# Fitting a nanobody to an acyl carrier protein

How does a binder grip a surface where greasy and polar groups sit side by side? The target here, an acyl carrier protein from Pseudomonadota, offers short helices and loops that mix valines and a tryptophan with serines, aspartates and a lysine. Covering the nonpolar groups generally pays, but any polar group buried along with them needs a partner to replace the water it loses.

Target sequence: MSERITKNEIRGRLVDMVAHALESPPQGIRCDILLSKLGVDSMAVVDMSAQLEAWLHMEIEPTIVWDYPTIDAMASYLEEQYLARASLS

Starting nanobody: QVQLVESGGGLVQAGGSLRLSCTASGRTSSIFPMAWFRQAPGKERDRVSAILWDGGLPWYHDSVKGRFTISRDNAKNTVYLQMNSLKPEDTAVYYCAANDEFTPHNESLIQYWGQGTQVTVSS

Structure prediction before any mutation:
Amino acid sequence: MSERITKNEIRGRLVDMVAHALESPPQGIRCDILLSKLGVDSMAVVDMSAQLEAWLHMEIEPTIVWDYPTIDAMASYLEEQYLARASLS
Amino acid sequence: QVQLVESGGGLVQAGGSLRLSCTASGRTSSIFPMAWFRQAPGKERDRVSAILWDGGLPWYHDSVKGRFTISRDNAKNTVYLQMNSLKPEDTAVYYCAANDEFTPHNESLIQYWGQGTQVTVSS
Repeated sequence: MSERITKNEIRGRLVDMVAHALESPPQGIRCDILLSKLGVDSMAVVDMSAQLEAWLHMEIEPTIVWDYPTIDAMASYLEEQYLARASLS
Repeated sequence: QVQLVESGGGLVQAGGSLRLSCTASGRTSSIFPMAWFRQAPGKERDRVSAILWDGGLPWYHDSVKGRFTISRDNAKNTVYLQMNSLKPEDTAVYYCAANDEFTPHNESLIQYWGQGTQVTVSS
């Protein structure tokens, strides 16, 4: 059966995506400050949402950034949504 | 900490226009996402529009698409809502909303609300 994706795995992927977008080392990416403070712009958010959709196999609108504008908040939300969809399958 | 102050509300005839402003002060992080909400008497707050910190990804509720335009001027720490072709159904208190970059996040990450500005659209 497929492996359960955890919040820590989602956080790690978000860190990698942000690090790639900023051309920065992932070790310096803080998960508890605004994506805007990290330097992430709207184009990067759109790219990140598309990558997450491909990975998690669920619809992810880039507009979720309005409610979950830090990596930690977004990871918690995505885990919750992933678990809800996985329990339906 | 951040304080949000709305202005620009008032009484207007149907078909008229208003421009709302929301100015952030205090710990001025003008680069956080901002949103407009509205609340009619006896109703829950509903999201009206939102905009990212760089002015990108403007979002509009279906009921206001084509009539309302959100924009921001980060040099003034201000977000605007241009409301055209107003209808009596747009009557509500309008609030701007944002997060503080240092505030812990839960299921809802909107930590700061303005006091609201009344918009009344008469037929």

All structures and binding effects described here are predicted by computer, and none is measured in a laboratory. Residues are numbered sequentially along each chain, without an antibody numbering scheme.

At the start, the binder's CDR2 loop supplies most of the contacts, reaching from the target's L35 to its W66. On either side, binder R47 forms a salt bridge with target D67, and binder E101 with target K37. Each trial makes one mutation in the parent, the best design so far, and is judged against it.

## CDR2 and the surface from S36 to W66

Trial 1, W53L, is likely a setback. In the parent, binder W53 lies against the target's L35, S36, V40 and V65 and hydrogen-bonds to the backbone of V40. With leucine there, the complex cannot be modelled reliably. Leucine is hydrophobic too, but it lacks both the broad ring and the ring NH of tryptophan, and either could matter. The parent keeps W53.

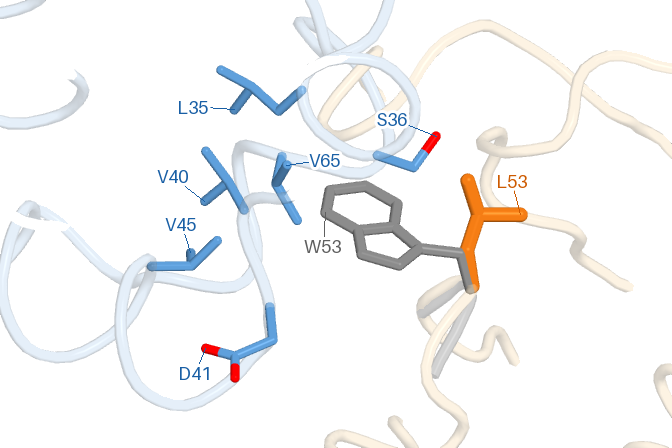
W53L laid onto the parent's pose near target L35, S36, V40 and V65, with the old side chain gray, the new one orange and target residues blue. Only one of the repeated predictions is pictured each time, with dashes for its possible hydrogen bonds; some don't hold up in repeat predictions, and the text doesn't count them.

Trial 2 makes L52F, and under this mutation predicted binding is better. The leucine touches target S42, V65 and W66, while phenylalanine keeps those neighbours and also reaches D41 and V45. The binder shifts, giving up the contacts of its W53 with target L35 and its W59 with target T63. The larger ring probably fills this largely nonpolar patch well enough to outweigh those losses. The L52F variant becomes the parent.

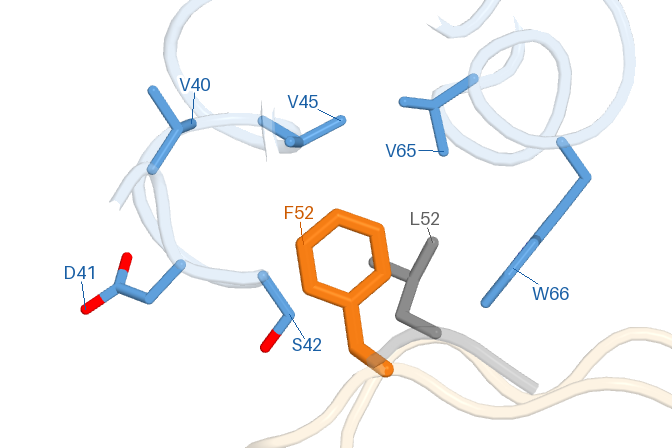
L52F among target D41, S42, V45, V65 and W66.

In trial 3, the interface after A50W is plausibly far less stable. The binder's small A50 rests against target W66, and the tryptophan variant yields no trustworthy binding arrangement. A likely reading is that the target's ring already occupies the space a large side chain would need. The mutation is dropped.

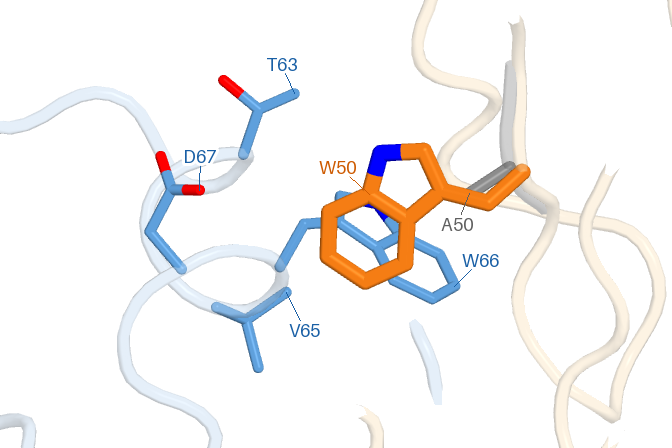
A50W laid onto the parent's pose beside target T63, V65, W66 and D67.

Trial 4 tests A50L, and this variant is predicted to bind less favorably than the parent. Leucine still meets target W66, but the binder moves, and its P33 comes into contact with that ring as well. The added contact does not make this a better fit. Both replacements suggest that position 50 has little spare room, so alanine stays.

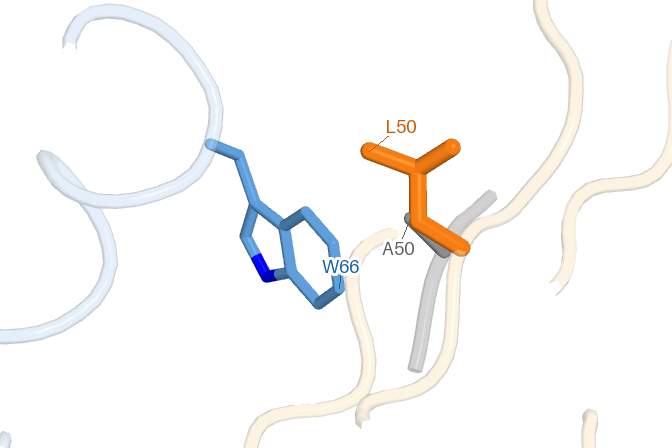
A50L next to target W66.

## CDR1 and CDR3 along the polar edge

Trial 5 introduces P33D, and the computed verdict is improved binding. In the current parent, binder P33 has no lasting contact with the target. Aspartate hydrogen-bonds to target S36 and lies against W66, while binder W53 gains a side-chain contact with target V40. A short carboxylate is a good acceptor for a serine hydroxyl, which may explain the gain. P33D joins L52F in the parent.

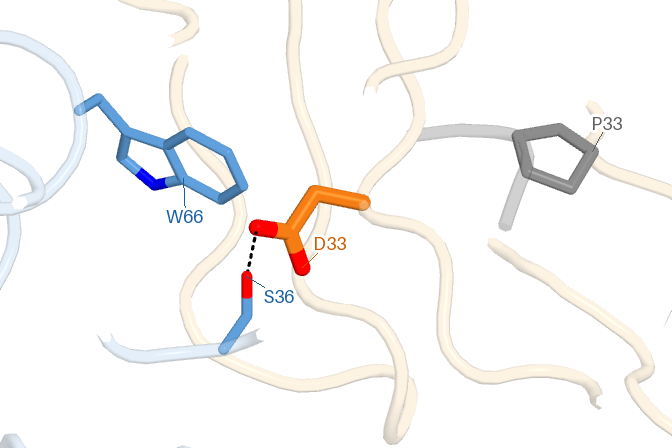
P33D with target S36 and W66, the old binder laid onto the new pose.

In trial 6, the expected effect of F32D is a reduction in binding. Binder F32 makes no persistent target contact, whereas the aspartate touches target S36. The binder repositions, bringing its L57 to target V46 and its N99 and T103 to target K37. Meanwhile, binder W53 loses its hold on target S36 and V40, including the hydrogen bond. The new contacts appear to be poor compensation, and F32 is retained.

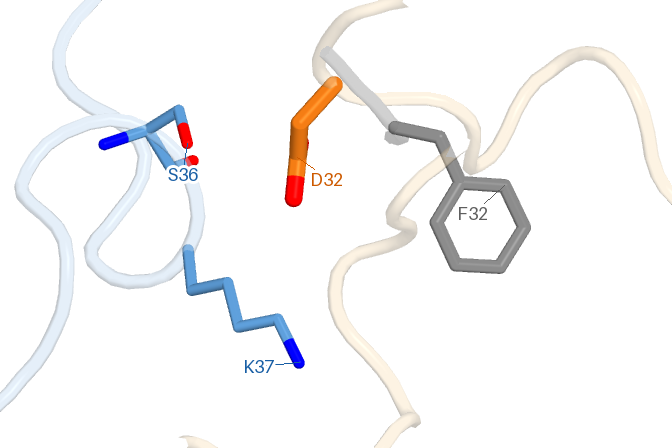
F32D near target S36 and K37.

Trial 7, F102K, is likely a major setback. Binder F102, in CDR3, leans on target D32, and the lysine variant has no dependable modelled complex. Lysine could in principle pair with that aspartate, but target K37 is also nearby, and a flexible charged chain cannot supply a ring's flat surface. The parent is unchanged.

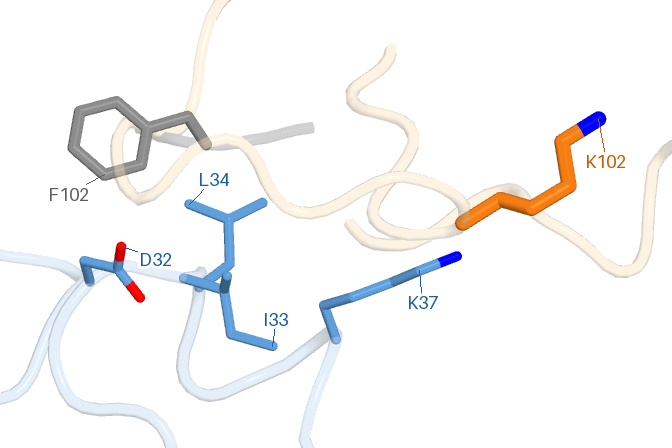
F102K laid onto the parent's pose near target D32, I33, L34 and K37.

## CDR2 around S42 and W66

Trial 8 makes P58T, under which predicted binding is essentially unaffected. Binder P58 only grazes target T63, and threonine grazes T63 and W66. Next door, binder L57 loses its contact with target S42 and its backbone hydrogen bond to W66, with no clear net cost. This peripheral position seems to tolerate the exchange, but with nothing gained, proline stays.

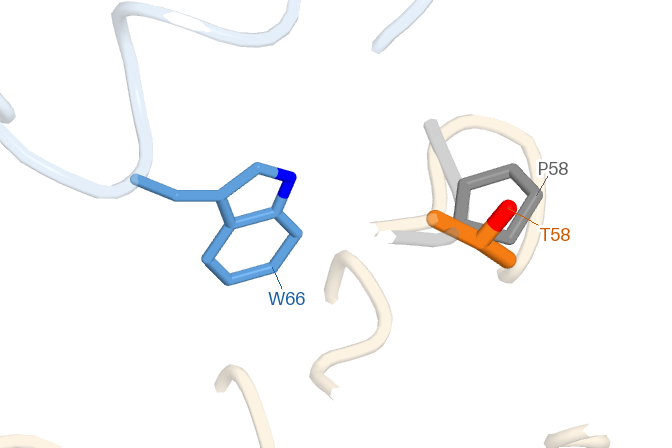
P58T beside target W66.

In trial 9, the interface after G56L is plausibly much less stable. Binder G56 just brushes target S42. Leucine makes fuller contact with that serine, but binder W53 loses its side-chain contact with target V40. Glycine can adopt backbone angles that other residues resist, so replacing it may strain the loop that carries W53. The mutation is not kept.

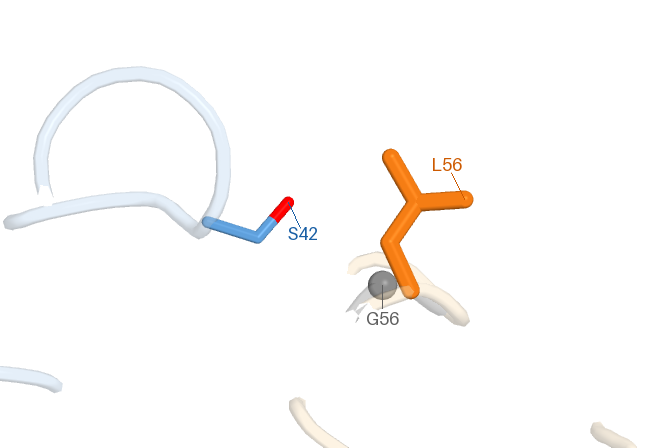
G56L next to target S42.

Trial 10 tests F52K, and this variant is predicted to bind far less favorably than the parent. Binder F52 by now touches target S36, D41, S42, V45, V65 and W66, of which lysine retains only S42 and W66. Binder W53 also loses target S36 and V40, hydrogen bond included. Lysine forms no salt bridge with the nearby target D41, so it probably brings an unpaired charge to a patch better served by a ring. F52 remains.

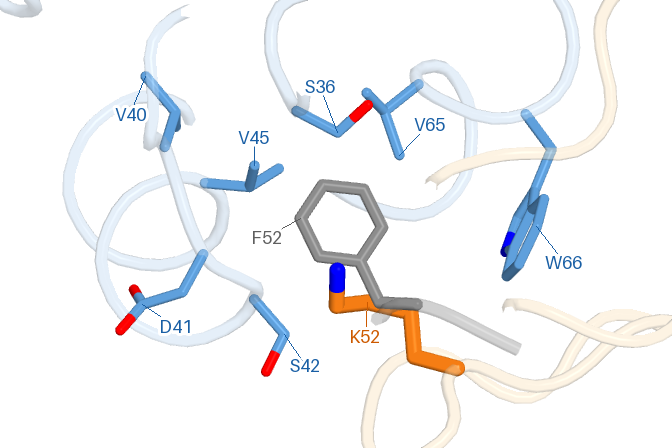
F52K among target S36, V40, D41, S42, V45, V65 and W66.

## CDR1 and CDR3 facing L34, S36 and K37

Trial 11 introduces D33R, and the computed verdict is sharply worsened binding. Binder D33 hydrogen-bonds to target S36 and touches W66, while the arginine variant cannot be placed on the target with any certainty. Length and charge change together here, so either could be responsible. Of proline, aspartate and arginine, the short acid seems best matched to this spot, and it stays.

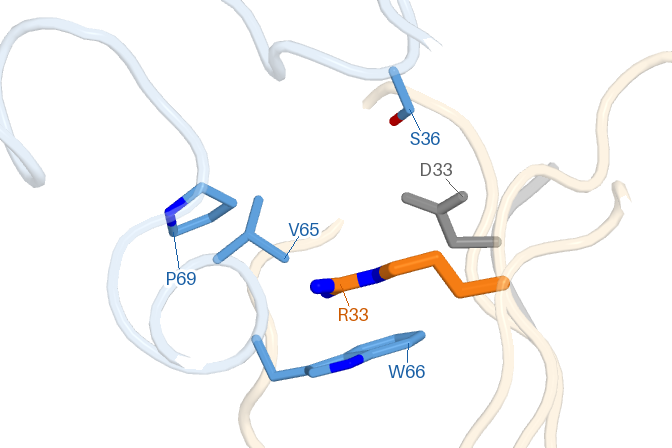
D33R near target S36, V65, W66 and P69.

In trial 12, the expected effect of D100E is a large reduction in binding. Binder D100 makes only glancing contact with target K37, yet glutamate leaves the binding arrangement unresolved. The charge is the same and the chain just one methylene longer, so the contacts do not explain the size of the loss. Aspartate may help shape CDR3, and the parent keeps it.

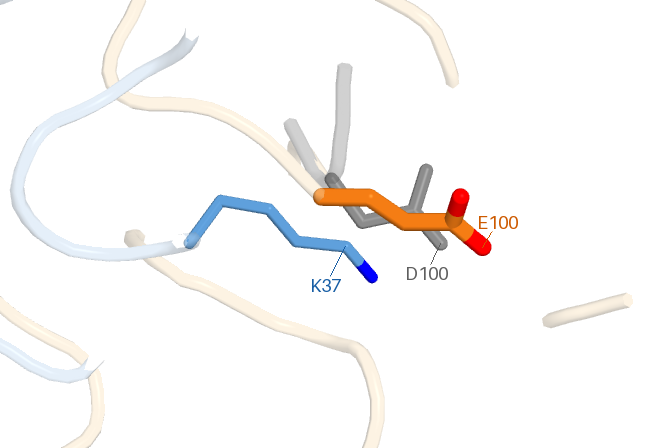
D100E laid onto the parent's pose beside target K37.

Trial 13, N99T, is likely a severe setback. Binder N99 skims target L34, and no reliable complex emerges with threonine. So light a contact hardly accounts for this result. Threonine branches close to the backbone and might disturb the base of CDR3. Asparagine is retained.

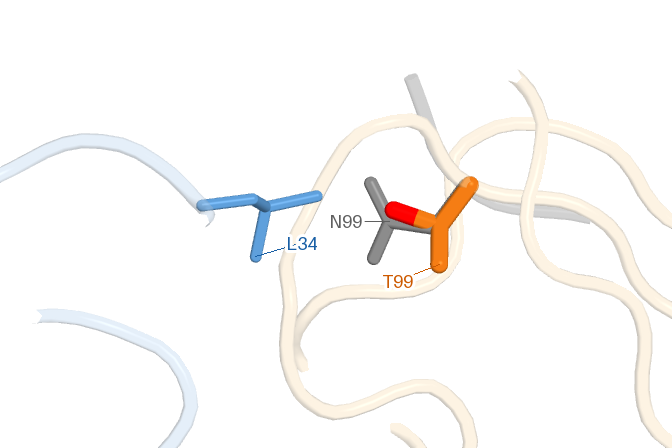
N99T laid onto the parent's pose beside target L34.

Trial 14 makes F102T, under which predicted binding is worse. The contact between binder F102 and target D32 disappears, and threonine finds no stable replacement, although binder F32 now reaches target K37. The loss is milder than with lysine. Together, the two results suggest that the ring's bulk or nonpolar surface is useful here, and F102 stays.

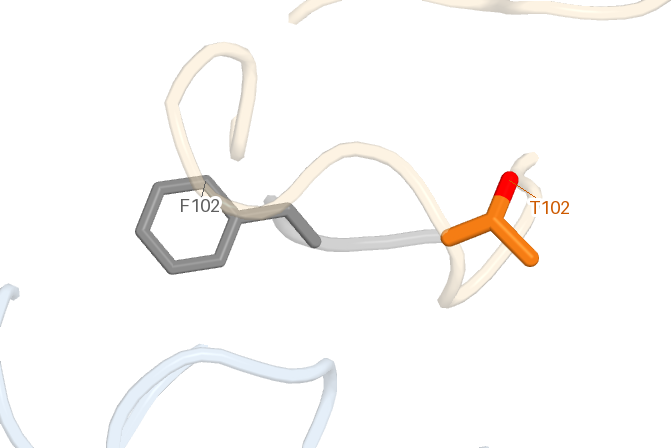
F102T with the old binder laid onto the new pose and no target residue close enough to be drawn.

## The margins of CDR2 and CDR1

In trial 15, the interface after G56F is plausibly less stable. Like the glycine it replaces, phenylalanine makes only slight contact with target S42, so the contacts offer little explanation. The ring costs less than the smaller leucine did, which argues against simple crowding and is compatible with a backbone preference for glycine. G56 remains.

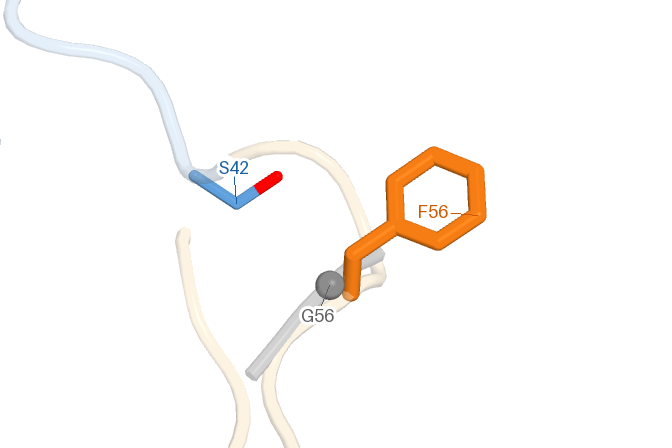
G56F next to target S42.

Trial 16 tests S29F, and this variant is predicted to bind more favorably than the parent. Neither serine nor phenylalanine holds a contact with the target. The only new feature is that binder R27 comes near target K37, a pairing of like charges that should not help. The contacts therefore leave the gain unexplained, though an indirect effect on the shape of CDR1 is possible. S29F is carried forward.

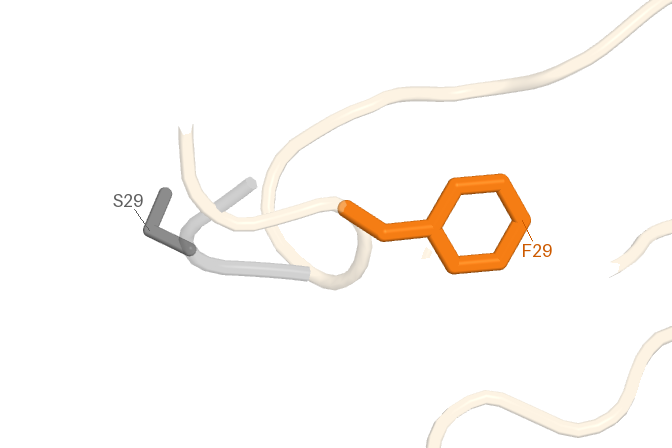
S29F with the old binder laid onto the new pose and no target residue close enough to be drawn.

## The resulting complex

The best design overall combines S29F, P33D and L52F. It is predicted to bind far better than the starting nanobody, and its interface is modelled with confidence.

Final nanobody: QVQLVESGGGLVQAGGSLRLSCTASGRTFSIFDMAWFRQAPGKERDRVSAIFWDGGLPWYHDSVKGRFTISRDNAKNTVYLQMNSLKPEDTAVYYCAANDEFTPHNESLIQYWGQGTQVTVSS

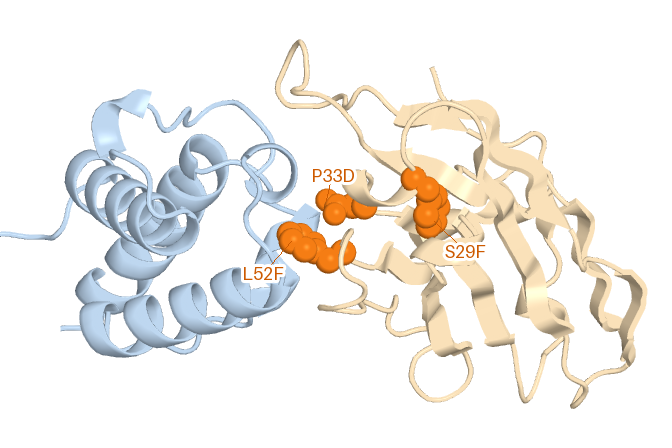
The whole final complex, with the target pale blue, the binder pale orange and the side chains that differ from the start as orange spheres.

## What this target wants from a binder

The predictions favor an aromatic centre in CDR2. Phenylalanine at binder position 52 covers the target's V45, V65 and W66, and tryptophan at 53 lies along S36, V40 and D41 while hydrogen-bonding to the V40 backbone. Beside them, the models prefer a small alanine at 50, facing target W66, and glycine at 56.

Around this centre, they favor well-placed polar groups: aspartate at binder position 33 for target S36, and aspartate at 100, which forms a salt bridge with target K37 in the final model. Asparagine at 99 and phenylalanine at 102, finally resting on target I33, outperform their tested replacements. Phenylalanine is also preferred at 29 and 32, perhaps indirectly. Binder R47 pairs with target D67, D54 hydrogen-bonds to target S42, and L57 and W59 help surround target W66, though no trial tests these four directly.

The predictions argue against added bulk at 50, leucine or phenylalanine at 56, and long positive side chains at 33, 52 or 102. They also disfavor even modest-looking changes at 99 and 100, and new contacts that come at the expense of binder W53's grip on target V40.